Interviewer: How does a nanobody grip a site that mixes exposed hydrophobic side chains with polar and charged ones? The target is a 3D domain-containing protein from Desulfosporosinus.

Target sequence: MGGLRPNLVVLFDTLPIGARVIVGTDSSEWVGNYGGVIDGVLFLTNARLFSNVGNPIDGIQSVVRIPIINLQYVSY

Starting nanobody: QVQLQESGGGLVQAGGSLRLSCAVSGITISTYNLYWYRQAPGKQRELVAIILDDGEPSYADSAKGRFTISRDNTKNTVYLQMDNLKPEDTAVYYCNANDDDDNYWGQGTQVTVSS

A model of the two together, with the target as the first chain:
Amino acid sequence: MGGLRPNLVVLFDTLPIGARVIVGTDSSEWVGNYGGVIDGVLFLTNARLFSNVGNPIDGIQSVVRIPIINLQYVSY
Amino acid sequence: QVQLQESGGGLVQAGGSLRLSCAVSGITISTYNLYWYRQAPGKQRELVAIILDDGEPSYADSAKGRFTISRDNTKNTVYLQMDNLKPEDTAVYYCNANDDDDNYWGQGTQVTVSS
Repeated sequence: MGGLRPNLVVLFDTLPIGARVIVGTDSSEWVGNYGGVIDGVLFLTNARLFSNVGNPIDGIQSVVRIPIINLQYVSY
Repeated sequence: QVQLQESGGGLVQAGGSLRLSCAVSGITISTYNLYWYRQAPGKQRELVAIILDDGEPSYADSAKGRFTISRDNTKNTVYLQMDNLKPEDTAVYYCNANDDDDNYWGQGTQVTVSS
């Protein structure tokens, strides 16, 4: 898959700003508030990173930028 | 009490300009990320522009080249300069401020762009 999957594009078009989401990448999960997408980059606000076994890795981050091409899933 | 008060909205002809202000009290914005969102009737609220606490701005595609976000930490105020306005820019515009701990919203200002 060389670009954005169509279902992720539709999801972000309908997901309310501020919705609490879980976002998975290859190595970990972010839990944060949906803040929008700019230039193929997902903005999460007040987000926390968790390991694959559910342990927090860092404190709360005010803003996190995650390239959409790196996303495996979004749960909300 | 933290308060974000938007102003500068109004009715403008297509092609015109408006400058929105968001005056902040109760916190000092210097360590906060600042955002402009907008919501048109019947639509979801959408991100327009971000200016991070280090001053780095980012813009949604709909805003690039026409809108400029800026901050003045001495006046505790964030701005959105909107140029070349289009009818599709008609919305309530909201400012938002957050840091690691807190997230604050304004009540919005109406922008109406007539053809």

Designer: It has to cover the greasy parts while finding partners for the polar groups it buries. Every structure and effect on binding here is computed, however plausible, and none is measured. Numbering runs sequentially along each chain, without an antibody scheme.

Interviewer: Take the nanobody's CDR2 first. What does Tyr59Pro do?

Designer: Tyr59 only grazes target Ile38, yet the mutant is predicted to bind far more weakly. No reliable pose emerges, perhaps because proline distorts the backbone.

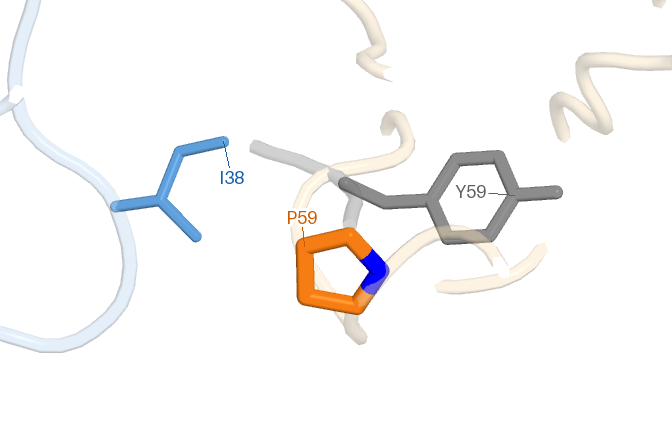
Tyr59Pro, overlaid on the earlier pose near Ile38, with the old side chain gray, the new one orange and target residues blue. Each close-up shows one of several predicted models, with close polar atoms joined by dashes; the description keeps to bonds found in a majority of the models.

Interviewer: And Leu52Glu, in the same loop?

Designer: Leu52 brushes target Val63 and Arg65. The predicted loss is large and the pose uncertain, so an acid near that arginine is apparently not enough.

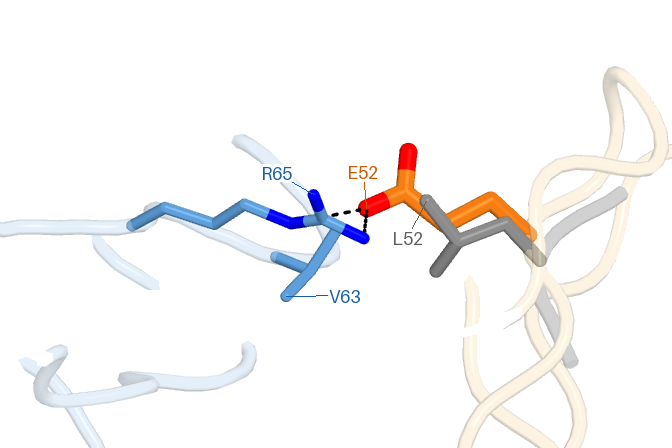
Leu52Glu beside target Val63 and Arg65.

Interviewer: Suppose Leu52Tyr comes with Asn98Trp, in CDR3.

Designer: Leu52 has those light contacts, while Asn98 hydrogen-bonds to target Asn46 and the backbone of Ser62. The pair ranks far worse, without a dependable pose. Tryptophan may not fit that polar niche, but either change could be responsible.

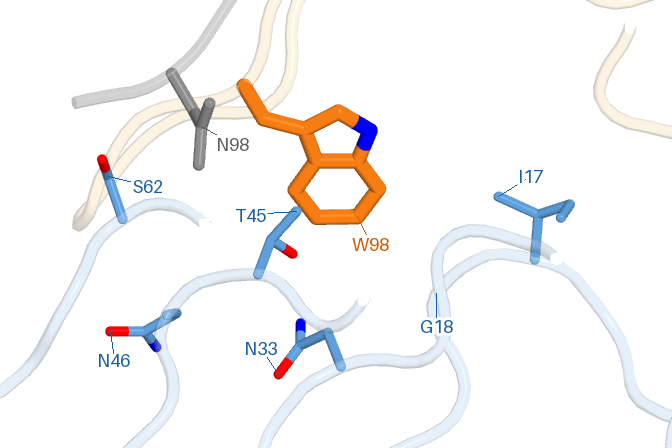
Asn98Trp with target residues including Thr45, Asn46 and Ser62.

Interviewer: What about Asp100Tyr?

Designer: This CDR3 aspartate bonds through its backbone to target Asn46, and also hydrogen-bonds to the backbone of Ser62. Tyrosine is expected to reduce affinity sharply. The model cannot place the mutant, possibly because the ring crowds the loop.

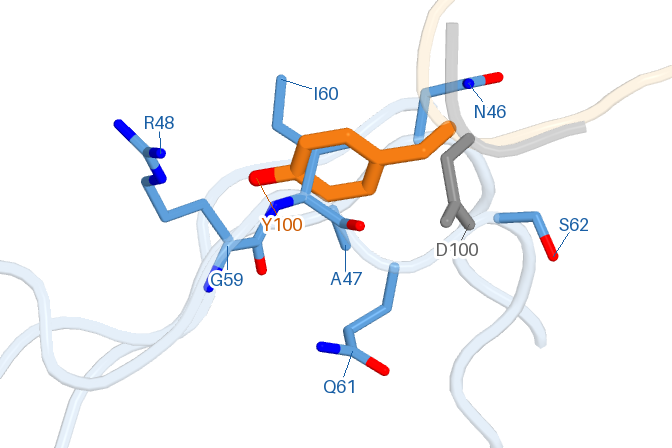
Asp100Tyr overlaid on the earlier pose, near target Asn46, Ile60, Gln61 and Ser62.

Interviewer: How does Leu52Phe fare with Ser58Ala?

Designer: In CDR2, Leu52 skims target Val63 and Arg65, and Ser58 rests against Ile38. The mutant ranks worse. Phe52 packs against target Phe43, Val63 and Arg65, Ala58 still meets Ile38, and nanobody Gln44 gains a hydrogen bond to target Thr14's backbone. However, Asn98 gains packing on target Ser62 but loses its bond to Asn46, which may outweigh the additions.

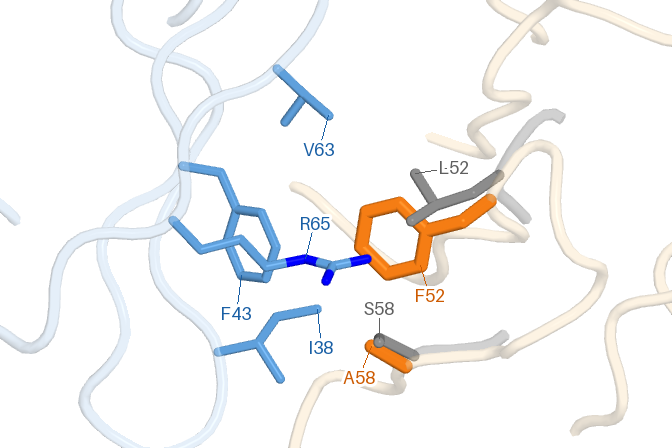
Leu52Phe and Ser58Ala with target Ile38, Phe43, Val63 and Arg65.

Interviewer: And Asn98Pro with Asp100Asn?

Designer: Both original residues hydrogen-bond to target Asn46 and Ser62. This is a large predicted loss, with no trustworthy pose. Proline removes a polar side chain and constrains the loop, though its share cannot be separated.

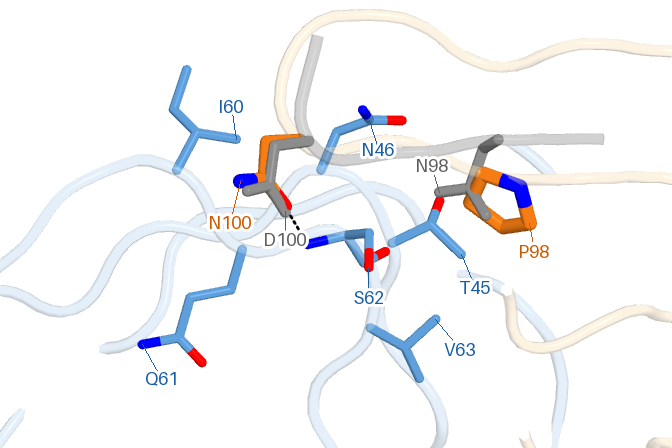
Asn98Pro and Asp100Asn near target Asn46, Ser62 and their neighbors.

Interviewer: What if Leu52Phe is paired with Asp99Ser?

Designer: Leu52 lies lightly against target Val63 and Arg65, and Asp99, in CDR3, bonds through its backbone to Asn46. Predicted affinity is about unchanged, so the working design remains the starting one. Phe52 again packs against target Phe43, Val63 and Arg65, but Ser99 only grazes Asn46 and Ser62, and nanobody Ser58 leaves Ile38. Gains and losses may cancel.

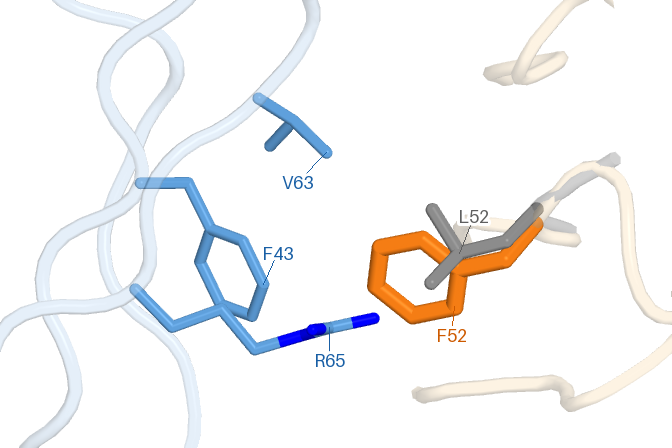
Leu52Phe against target Phe43, Val63 and Arg65.

Interviewer: Asn98Gln alone?

Designer: Asn98 links target Asn46 and the Ser62 backbone. Glutamine is predicted to bind far more weakly, with no settled pose. It keeps the amide but adds a carbon, suggesting that exact reach matters.

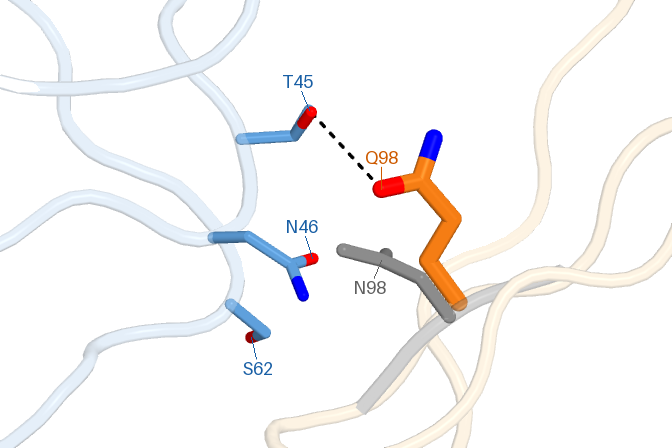
Asn98Gln with target Thr45, Asn46 and Ser62.

Interviewer: What happens with Asp99Trp?

Designer: Asp99 meets target Asn46 through its backbone. The mutant ranks far worse and cannot be placed reliably. Even where the backbone makes the contact, the side chain may shape the loop.

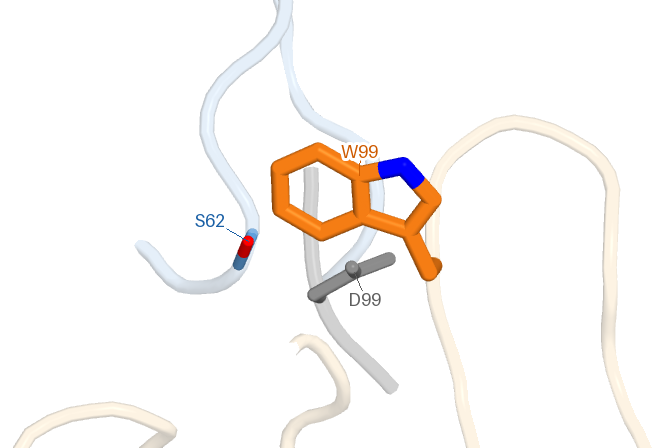
Asp99Trp near target Ser62.

Interviewer: And Ser58Ala with Asp99Tyr?

Designer: Ser58 sits against target Ile38, and Asp99 has its backbone bond to Asn46. Together the changes are expected to reduce affinity greatly. The pose is unresolved; a ring at 99 may again disturb CDR3, though alanine could contribute.

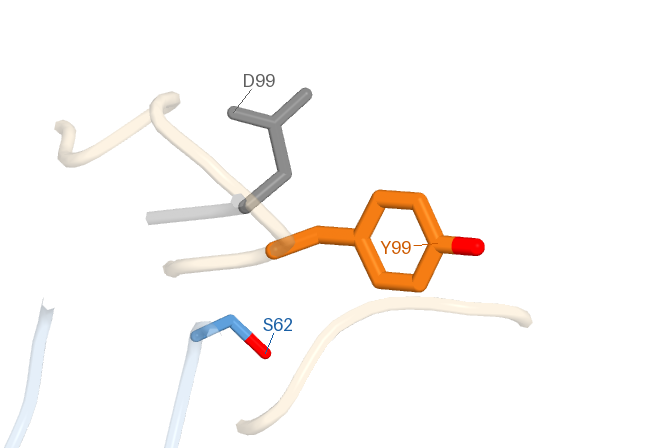
Asp99Tyr near target Ser62.

Interviewer: What about Asp99Asn?

Designer: It swaps acid for amide at the residue whose backbone bonds to target Asn46. The predicted loss is large. That bond survives and nanobody Gln44 reaches target Thr14's backbone, but Asn103 in CDR3 loses its own bond to Asn46. The polar network may be disturbed, although these contacts hardly explain so steep a drop.

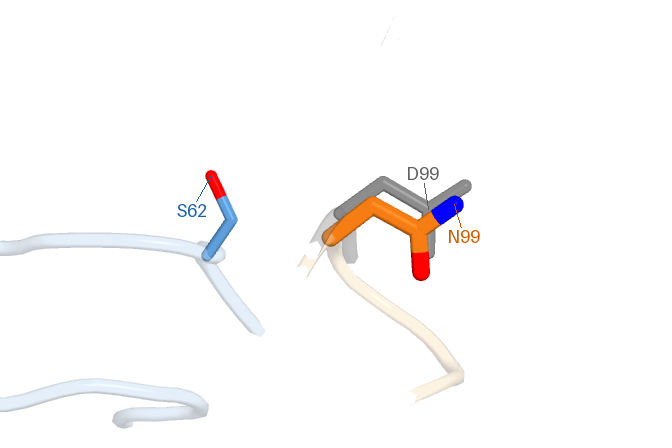
Asp99Asn beside target Ser62.

Interviewer: How about Tyr35Lys, in CDR1, with Ser58Lys?

Designer: Tyr35 brushes target Thr45, Ser62 and Val63, while Ser58 lies against Ile38. This mutant ranks far worse, with no credible pose. Burying charges against uncharged surface could be costly at either position.

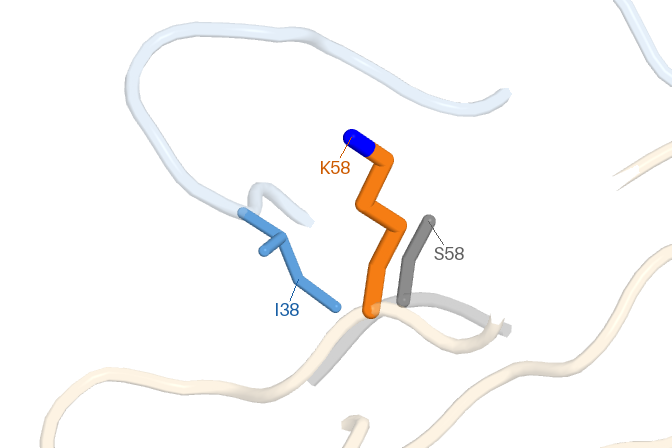
Ser58Lys near target Ile38.

Interviewer: And Ile50Arg with Asn103Asp?

Designer: Ile50, in CDR2, covers target Ile38 and Phe43, and Asn103 hydrogen-bonds to Asn46. Binding is predicted to be far weaker, and the pose is uncertain. Arginine probably suits that hydrophobic patch poorly, while aspartate adds charge to an already acidic loop.

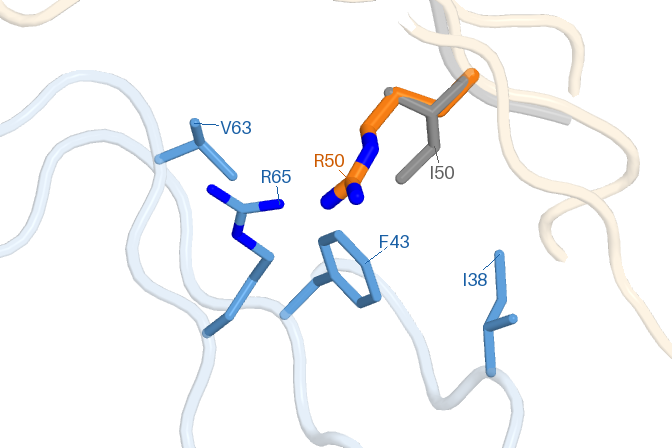
Ile50Arg overlaid on the earlier pose, with target Ile38, Phe43, Val63 and Arg65.

Interviewer: What does Leu52Arg do?

Designer: It replaces leucine's slight contact with target Val63 and Arg65, for a large predicted loss. No firm pose appears; the two arginines may repel.

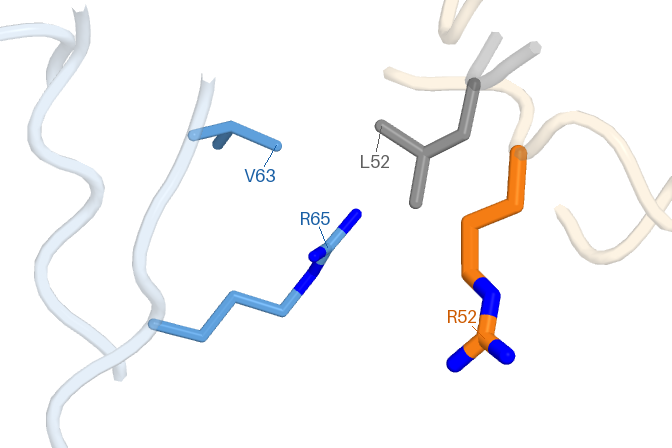
Leu52Arg beside target Val63 and Arg65.

Interviewer: And Asp100Glu?

Designer: Asp100 bonds to target Asn46 and the Ser62 backbone. The change is expected to enhance affinity, and this mutant becomes the working design. Glu100 keeps the backbone bond to Asn46 and trades the Ser62 bond for packing against target Ile60, Gln61 and Ser62. Nanobody Gln44 bonds to target Thr14's backbone, while Ser58 leaves Ile38. The extra carbon probably adds contact without a ring's bulk.

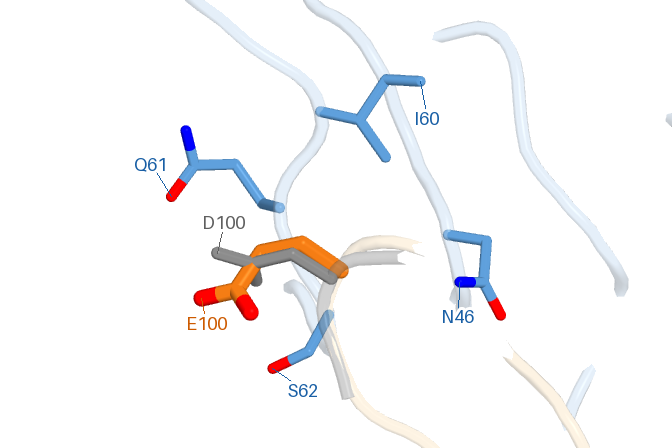
Asp100Glu with target Asn46, Ile60, Gln61 and Ser62.

Interviewer: On that background, what about Leu52Asp with Tyr59His?

Designer: Leu52 grazes target Val63 and Arg65, and Tyr59 grazes Ile38. The pair is predicted to bind more tightly, and both changes are kept. Asp52 forms a salt bridge with Arg65, while His59 remains marginal. Nanobody Asn33 gains packing on target Val63 and Leu47 on Phe43, though Ile50 loses Ile38. The bridge is a plausible cause, but it is not isolated. Glutamate's earlier loss at 52 could reflect its length or the different background.

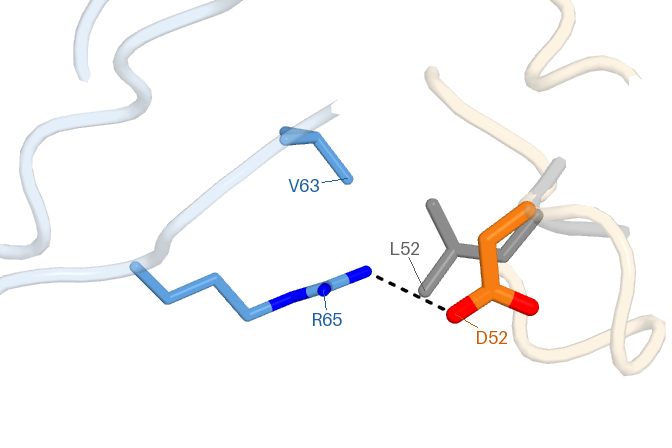
Leu52Asp with target Val63 and Arg65.

Interviewer: Then Asn98Ser with Asp99His?

Designer: Asn98 bonds to target Asn46 and Ser62, and Asp99's backbone to Asn46. The mutant ranks far worse than the working design and lacks a convincing pose. Serine may fall short of asparagine's partners, or histidine may reshape the loop.

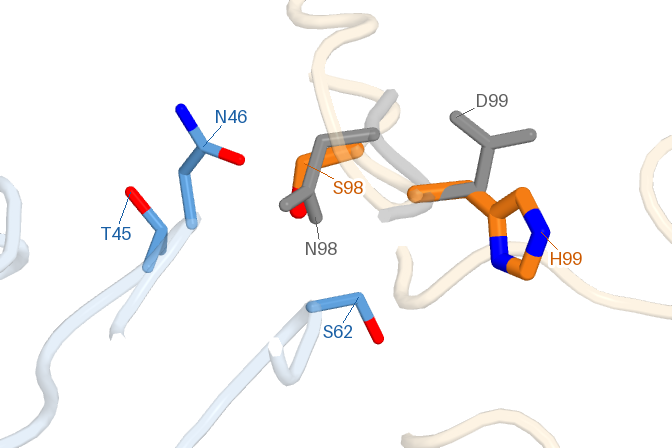
Asn98Ser and Asp99His near target Thr45, Asn46 and Ser62.

Interviewer: What about Asp54Asn with Pro57Ile?

Designer: Neither CDR2 residue touches the target consistently. The result is a predicted gain, and both changes join the working design. The new residues make no steady contact either, but nanobody Glu56 now forms a salt bridge with target Arg65, while Tyr35 loses packing on Thr45. Removing a proline or a nearby negative charge may let the loop reposition Glu56.

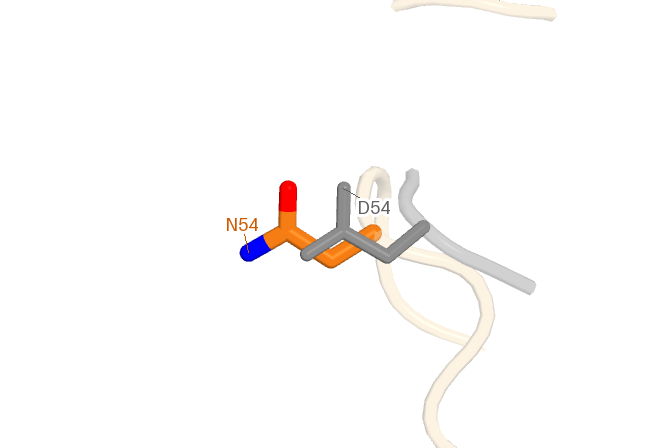
Asp54Asn, with no target residue close enough to draw.

Interviewer: And Tyr35Arg with Asp99Thr?

Designer: Tyr35 lightly touches target Thr45, Ser62 and Val63, and Asp99 bonds through its backbone to Asn46. The pair is expected to reduce affinity steeply, with no reliable pose, and is not kept. A buried charge or an altered CDR3 could explain it.

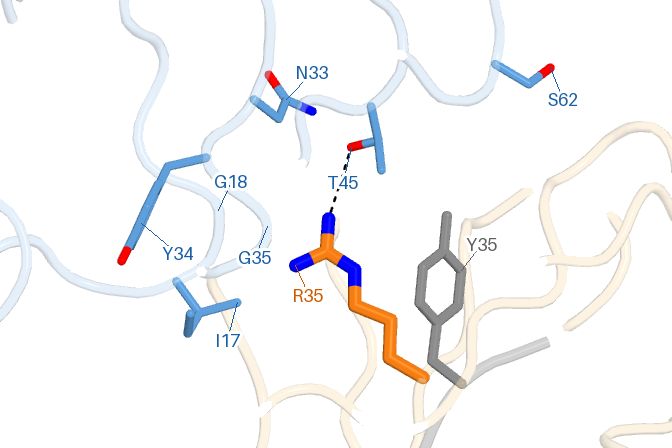
Tyr35Arg among target residues including Thr45 and Ser62.

Interviewer: Which design comes out best overall?

Designer: The one carrying Leu52Asp, Asp54Asn, Pro57Ile, Tyr59His and Asp100Glu. It ranks far better than the start, with a confidently predicted interface.

Final sequence: QVQLQESGGGLVQAGGSLRLSCAVSGITISTYNLYWYRQAPGKQRELVAIIDDNGEISHADSAKGRFTISRDNTKNTVYLQMDNLKPEDTAVYYCNANDEDDNYWGQGTQVTVSS

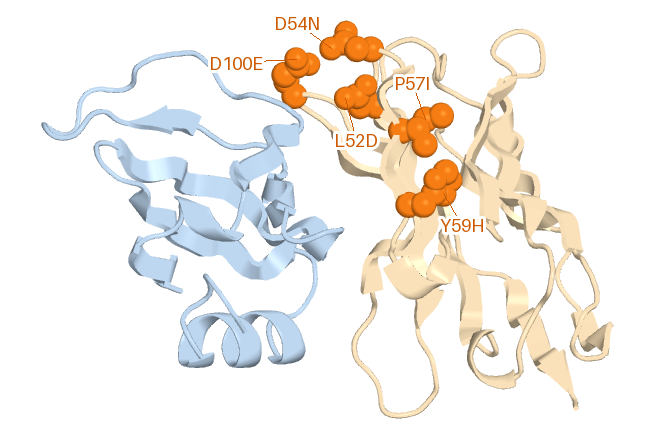
The final complex, with the target pale blue, the nanobody pale orange and changed side chains as orange spheres.

Interviewer: So what does this target want from a binder?

Designer: The predictions favor hydrophobic cover from nanobody Tyr37, Arg45 and Trp105 over target Ile17, and from Leu47 and Ile50 over the Ile38 and Phe43 patch. They favor acids at 52 and 56 facing target Arg65, and retain nanobody Lys64 paired with Asp39. Around target Asn46 and Ser62, they favor precisely sized polar residues: nanobody Asn33, Asn98, Asp99 and Glu100. They disfavor replacing Asn98, large rings at 98 to 100, proline at 59, glutamate at 52 in the starting design, and positive charges at 35, 50, 52 or 58, though several of those verdicts rest on paired changes.